The target is an RNA-binding S4 domain-containing protein from Oscillospiraceae.

Target sequence: MERISVKITTEYIKLDSLLKFAGIAETGGHAKEIVQEGDCLVNGETCTQRGKKIRPGDEVTVGDYVLEVSHGH

Starting minibinder: SEPEALALVAELRRDLAVLRERSERAVREGAPLAELERLQAQGFSILAAIDAHPGLDDEGVERPTEAMRQAPESKEGIFAVFRLLREAMRRLRQ

Predicted structure:
Amino acid sequence: MERISVKITTEYIKLDSLLKFAGIAETGGHAKEIVQEGDCLVNGETCTQRGKKIRPGDEVTVGDYVLEVSHGH
Amino acid sequence: SEPEALALVAELRRDLAVLRERSERAVREGAPLAELERLQAQGFSILAAIDAHPGLDDEGVERPTEAMRQAPESKEGIFAVFRLLREAMRRLRQ
Repeated sequence: MERISVKITTEYIKLDSLLKFAGIAETGGHAKEIVQEGDCLVNGETCTQRGKKIRPGDEVTVGDYVLEVSHGH
Repeated sequence: SEPEALALVAELRRDLAVLRERSERAVREGAPLAELERLQAQGFSILAAIDAHPGLDDEGVERPTEAMRQAPESKEGIFAVFRLLREAMRRLRQ
């Protein structure tokens, strides 16, 4: 598993936007498909809501990646 | 209301156009990491404004409004800026 640090400067980022920001998905359609097919774990639990709010301290597992979301300043 | 949502999307598209121009110029001119980070933060602010407005959220909506159809297009522009800035930041870290 490869761990990727993702820093956001907002209160949260939506799950599908996180996949696009991190480079996991190149398009919104691709991100939506990944989420809706159940390929994402949010803090270890499957999440199919593409609008799920991901906040600093959350981890998102997708494919061979773990996205560690934190505060960016 | 739909007129307010459309006005917000229009305003955010103008902000995005400014951000894109500034980001392209910053990358072209070799701006330092701190400036690229400030530009990225501005991109996050625009993204948050779209995501926070209930009139722009189309998840679970059977008949999306015009504003709801336009908001994803604005977000695509934001992510194009993020890709530009990320590539520039990667080069600075080498």

All structures and binding changes here come from a model's prediction of each interface, not from measurement.

## Mutant 1

The binder's Asp51, which lay against target Lys14, was changed to Glu, and Arg86, hydrogen-bonded to the target's Phe21 backbone, to Gln. The calculation strongly disfavored the pair. It could not place the binder reliably, leaving the cost of these mild replacements unexplained.

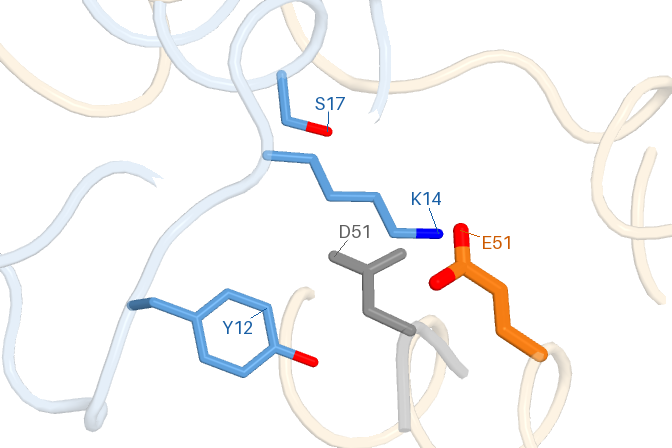
Asp51 to Glu on the earlier pose (old side chain gray, new orange), near target Tyr12, Lys14 and Ser17 (blue). Here and below, any dashes link polar atoms that lie close in one sampled model; the text follows the consensus of the predictions, so the two can differ.

## Mutant 2

Asp51 to Trp, beside target Lys14, accompanied Phe82 to Leu, against target Phe21. Predicted binding fell sharply. No dependable pose emerged; crowding at 51 or the missing ring at 82 may have contributed.

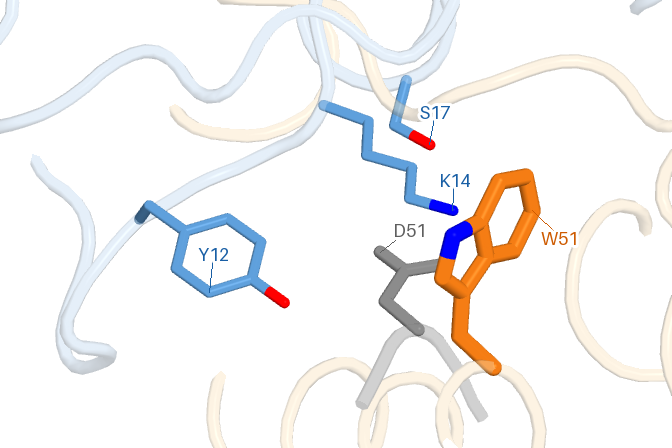
Asp51 to Trp on the earlier pose, near target Tyr12, Lys14 and Ser17.

## Mutant 3

Gln40 to Tyr, Leu47 to Thr and Ala52 to Trp altered residues touching target Phe21, Ile13 and, faintly, Tyr12, respectively. The combination was heavily disfavored. Its placement was uncertain, but polar threonine plausibly made a poor partner for Ile13.

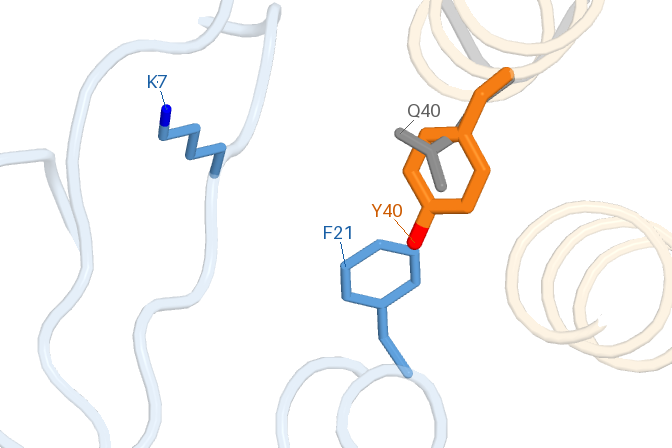
Gln40 to Tyr on the earlier pose, near target Lys7 and Phe21.

## Mutant 4

Phe44, nestled against target Ile8, Thr10 and Phe21, became Ser, while Lys75 and Glu76, grazing target Ser17 and Lys20, both became Gln. This was predicted to diminish binding greatly. The model found no convincing arrangement, perhaps because serine left a hydrophobic patch uncovered.

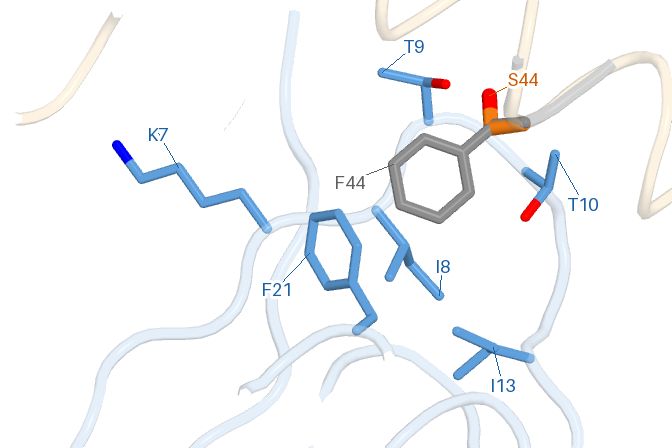
Phe44 to Ser on the earlier pose, near target Ile8, Thr10 and Phe21.

## Mutant 5

Three replacements fell in the binder's second helix: Gln40 to Glu, against target Phe21; Phe44 to Leu, against target Ile8, Thr10 and Phe21; and Asp51 to Glu, against target Lys14. Together they were predicted to boost binding, and this mutant replaced the start as the running best.

Glu40 still touched Phe21, and Leu44 kept Ile8 and Phe21. Glu51 gained hydrogen bonds with the target's Lys14 backbone and Ser17, despite approaching the target's negative Asp16. Its longer reach may have helped, although the same replacement appeared in disfavored mutant 1, and none of the three was tested alone.

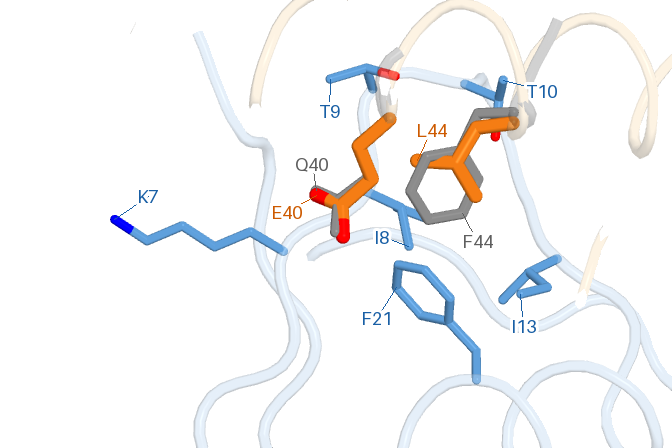
Phe44 to Leu and Gln40 to Glu, near target Ile8, Thr10 and Phe21.

## Mutant 6

Leu47, resting on target Ile13, became Val, and Asp57, salt-bridged to target Lys14, became Arg. Modelled binding dropped steeply. Val47 lost Ile13. Arg57 bonded with target Asp16 and Ser17 but sat near the target's positive Lys14 and Arg50, and the binder's Asp58 and Glu59 lost contacts with Arg50. Repulsion and poorer packing probably outweighed the new bonds.

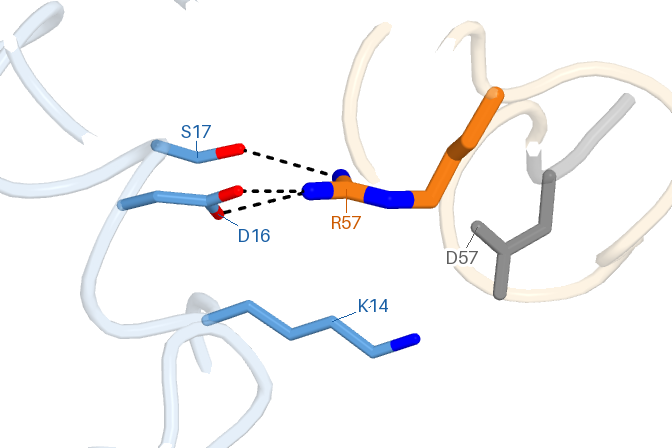
Asp57 to Arg near target Lys14, Asp16 and Ser17, with the old binder on the new pose.

## Mutant 7

Glu51, bonded to target Lys14 and Ser17, became Arg. Phe82 and Arg86, in firm and slight contact with target Phe21, both became Ile. The calculation strongly disfavored the set and gave no trustworthy complex. Arg51 may have been repelled by Lys14.

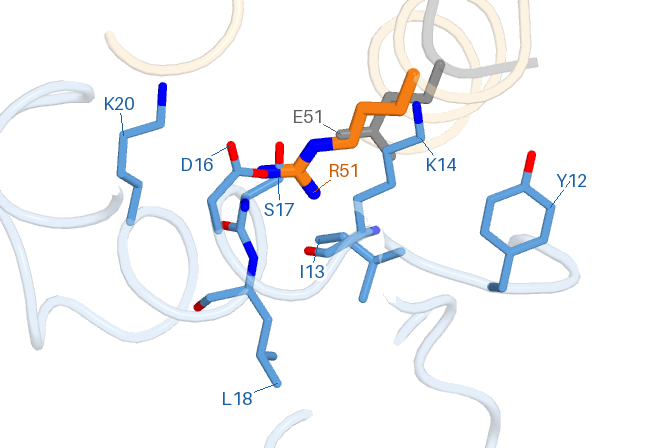
Glu51 to Arg on the earlier pose, near target Lys14, Asp16 and Ser17.

## Mutant 8

Glu51 to Asn altered the partner of target Lys14 and Ser17, and Glu59 to Lys altered a loop residue bonded to the target backbone at Arg50 and Gly51. Predicted binding was greatly diminished. Both positions lost their hydrogen bonds, and Lys59 brought positive charge near Arg50, a likely further penalty.

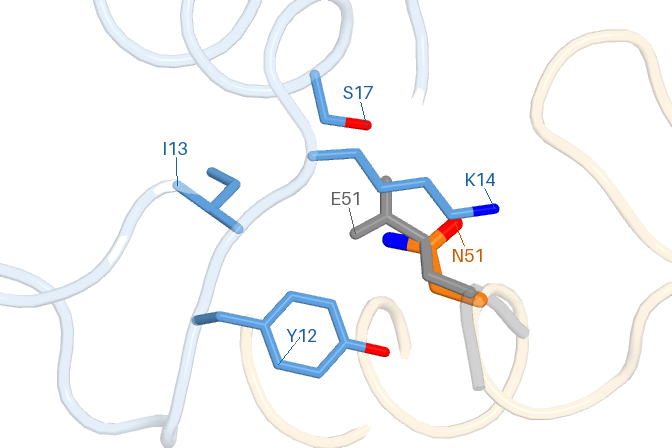
Glu51 to Asn, near target Lys14 and Ser17.

## Mutant 9

Leu44, covering target Ile8 and Phe21, became Arg, and Phe82, also on Phe21, became Leu. The pair was heavily disfavored. The pose was unresolved, but burying a charge against these nonpolar residues would probably be costly.

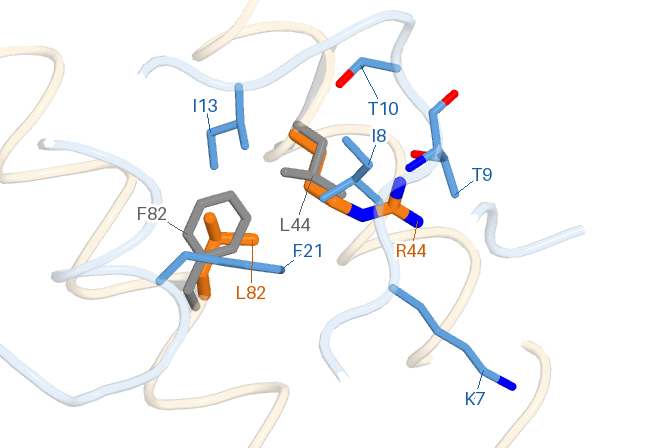
Leu44 to Arg and Phe82 to Leu on the earlier pose, near target Ile8 and Phe21.

## Mutant 10

Glu51 to Val, Asp58 to Thr and Arg86 to Val replaced, respectively, the partner of target Lys14 and Ser17, a salt bridge to target Arg50 and a light touch on target Phe21. Computed binding fell far below the running best. No reliable structure resulted, possibly because too many polar interactions were removed.

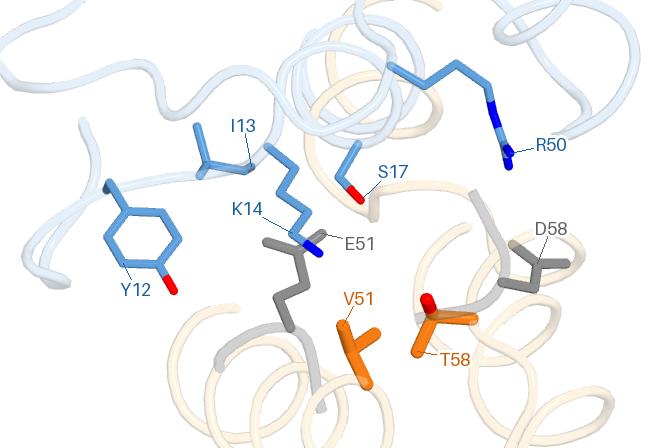
Glu51 to Val and Asp58 to Thr on the earlier pose, near target Lys14, Ser17 and Arg50.

## Mutant 11

This mutant combined Leu44 to Asp, at target Ile8 and Phe21; Glu51 to Gln, at target Lys14 and Ser17; and Glu59 to Tyr, at target Arg50 and Gly51. It was strongly disfavored. With the binder's position in doubt, a carboxylate facing the hydrophobic patch was only one plausible cause.

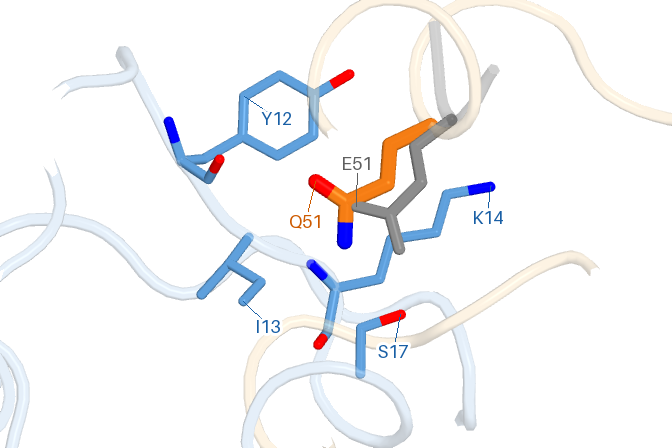
Glu51 to Gln on the earlier pose, near target Lys14 and Ser17.

## Mutant 12

Glu40, on target Phe21, and Glu51, bonded to target Lys14 and Ser17, were both shortened to Asp, while Leu47, on target Ile13, became Lys. A large loss of binding was predicted. Contacts could not be assigned with confidence, though charged lysine probably suited Ile13 poorly.

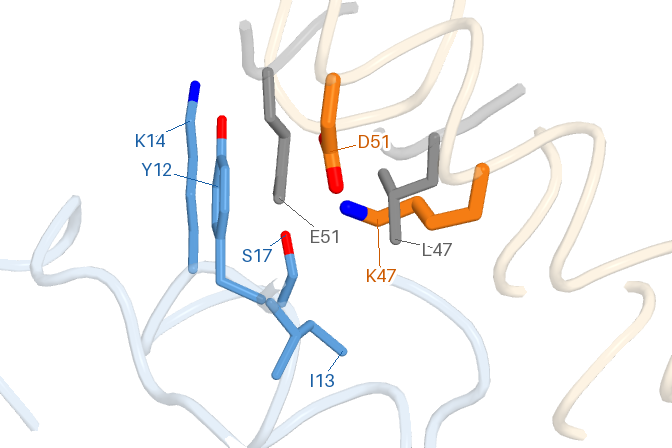
Glu51 to Asp and Leu47 to Lys, near target Ile13, Lys14 and Ser17.

## Mutant 13

Ala48, against target Thr10, became Pro, and Lys75, brushing target Ser17, became Glu. The calculation disfavored this by a wide margin. Glu75 gained a salt bridge to target Lys20, but Pro48 made no lasting contact, and binder residues 51, 57 and 58 lost bonds to target Lys14 or Arg50. Proline, lacking a backbone amide hydrogen, may have distorted the second helix.

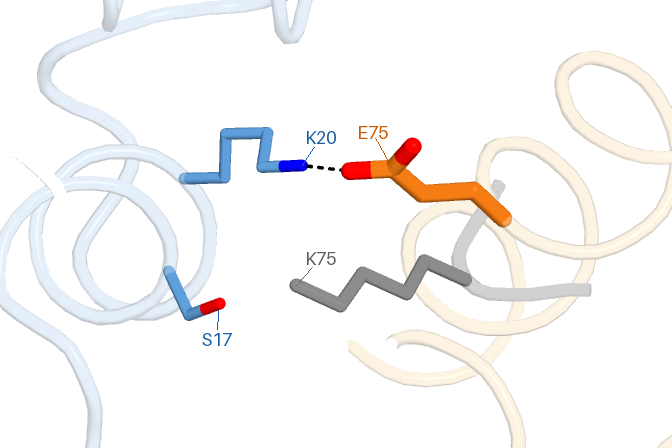
Lys75 to Glu, near target Ser17 and Lys20.

## Mutant 14

Lys75 to Thr, at the edge of target Ser17, came with Phe82 to Ser, against target Phe21. Together they were predicted to diminish binding severely. The complex was poorly defined, as with every Phe82 replacement, suggesting that the ring mattered, though it was never changed alone.

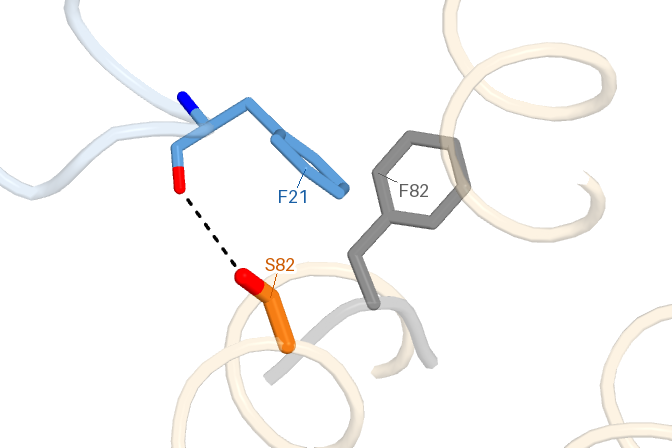
Phe82 to Ser, near target Phe21.

## Mutant 15

Glu51, bonded to target Lys14 and Ser17, reverted to Asp, and Phe79, spanning target Ser17, Lys20 and Phe21, became Ile. The calculation disfavored the pair. Asp51 still bonded to both partners, whereas Ile79 reached only Lys20. Elsewhere, the binder gained packing at Leu47 and Ala52 but lost contacts with target Thr9 and Arg50. The loss of the broad aromatic surface was a likely contributor.

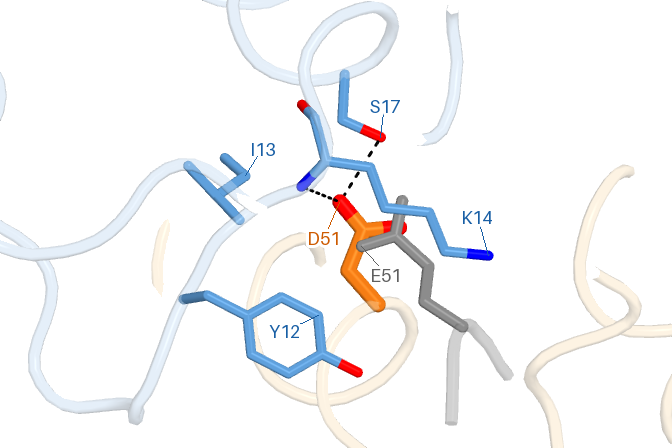
Glu51 to Asp, near target Tyr12, Ile13, Lys14 and Ser17.

## Mutant 16

In the binder's third helix, Arg83 to Lys and Arg86 to Gln replaced residues that only skimmed target Glu26 and Phe21. The pair was predicted to boost binding and was carried into the running best.

Lys83 formed a salt bridge with Glu26, and Gln86 hydrogen-bonded to the Phe21 backbone. The shorter side chains may have fitted these partners better. Glu51 and Gln86, disfavored together in mutant 1, were now both present, so their effect apparently depended on the surrounding residues.

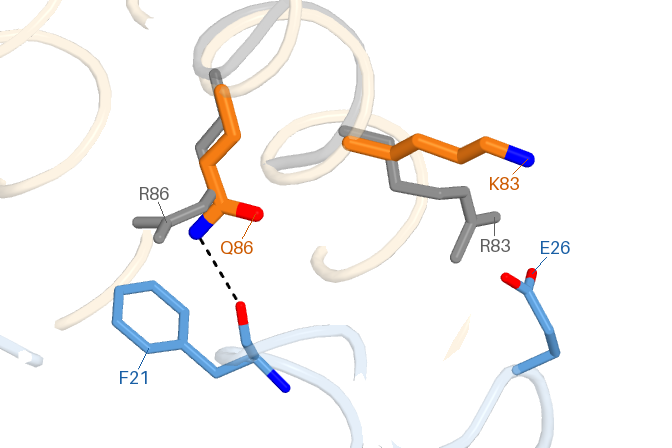
Arg86 to Gln and Arg83 to Lys, near target Phe21 and Glu26.

## Mutant 17

Ala52, just reaching target Tyr12, became Phe, and Gln86, bonded to the target's Phe21 backbone, became Val. Predicted binding declined sharply. The binder shifted, Phe52 still only grazed Tyr12, and Val86 held no consistent contact. The added bulk apparently offered nothing to offset the lost hydrogen bond.

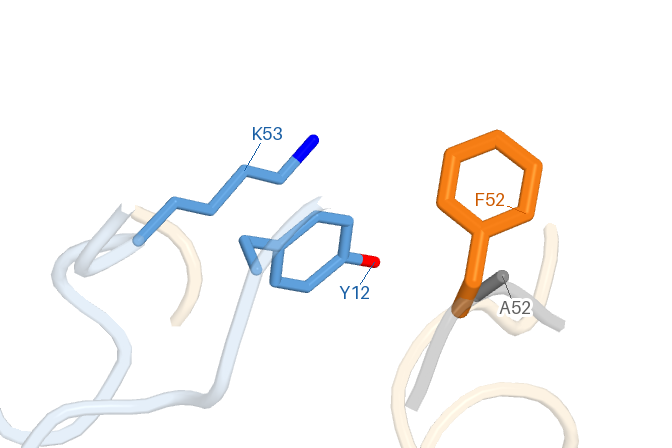
Ala52 to Phe, near target Tyr12 and Lys53.

## Mutant 18

Glu40 to Ile, at target Phe21, and Leu47 to Trp, at target Ile13, joined Phe79 to Glu, at target Ser17, Lys20 and Phe21. The calculation strongly disfavored them. No credible pose was found; crowding at 47 or a charge beside Phe21 could have been responsible.

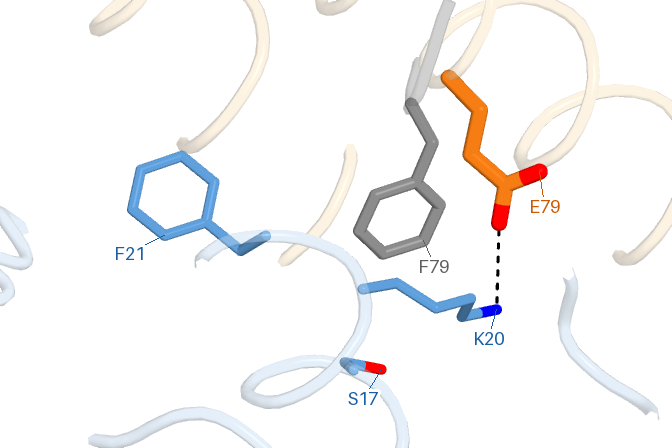
Phe79 to Glu on the earlier pose, near target Ser17, Lys20 and Phe21.

## What the predictions favor

The best design was mutant 16, predicted to bind far better than the start. It carried Gln40 to Glu, Phe44 to Leu, Asp51 to Glu, Arg83 to Lys and Arg86 to Gln.

Final sequence: SEPEALALVAELRRDLAVLRERSERAVREGAPLAELERLEAQGLSILAAIEAHPGLDDEGVERPTEAMRQAPESKEGIFAVFKLLQEAMRRLRQ

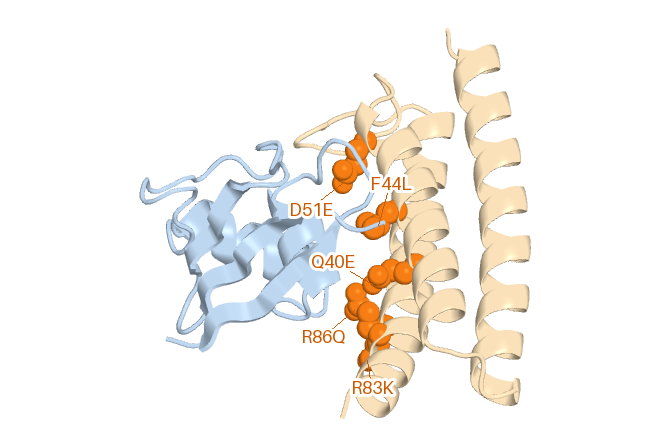
The final complex, with the target pale blue, the binder pale orange and the changed side chains as orange spheres.

The predictions favored a nonpolar center: binder Leu44, Phe79 and Phe82 around target Phe21, flanked by Glu40, with Leu47 on target Ile13 and small Ala41 and Ala48 against target Thr9 and Thr10. Around it, they favored hydrogen bonds from Glu51 to target Lys14 and Ser17 and from Gln86 to the Phe21 backbone, plus salt bridges from Asp57, Glu76 and Lys83 to target Lys14, Lys20 and Glu26, respectively.

Because replacements always came in groups, individual lessons remain inferences. The calculation argued against polar or charged residues at binder positions 44 and 47, loss of the rings at 79 and 82, proline in the second helix, and positive charge facing the target's Lys14 or Arg50.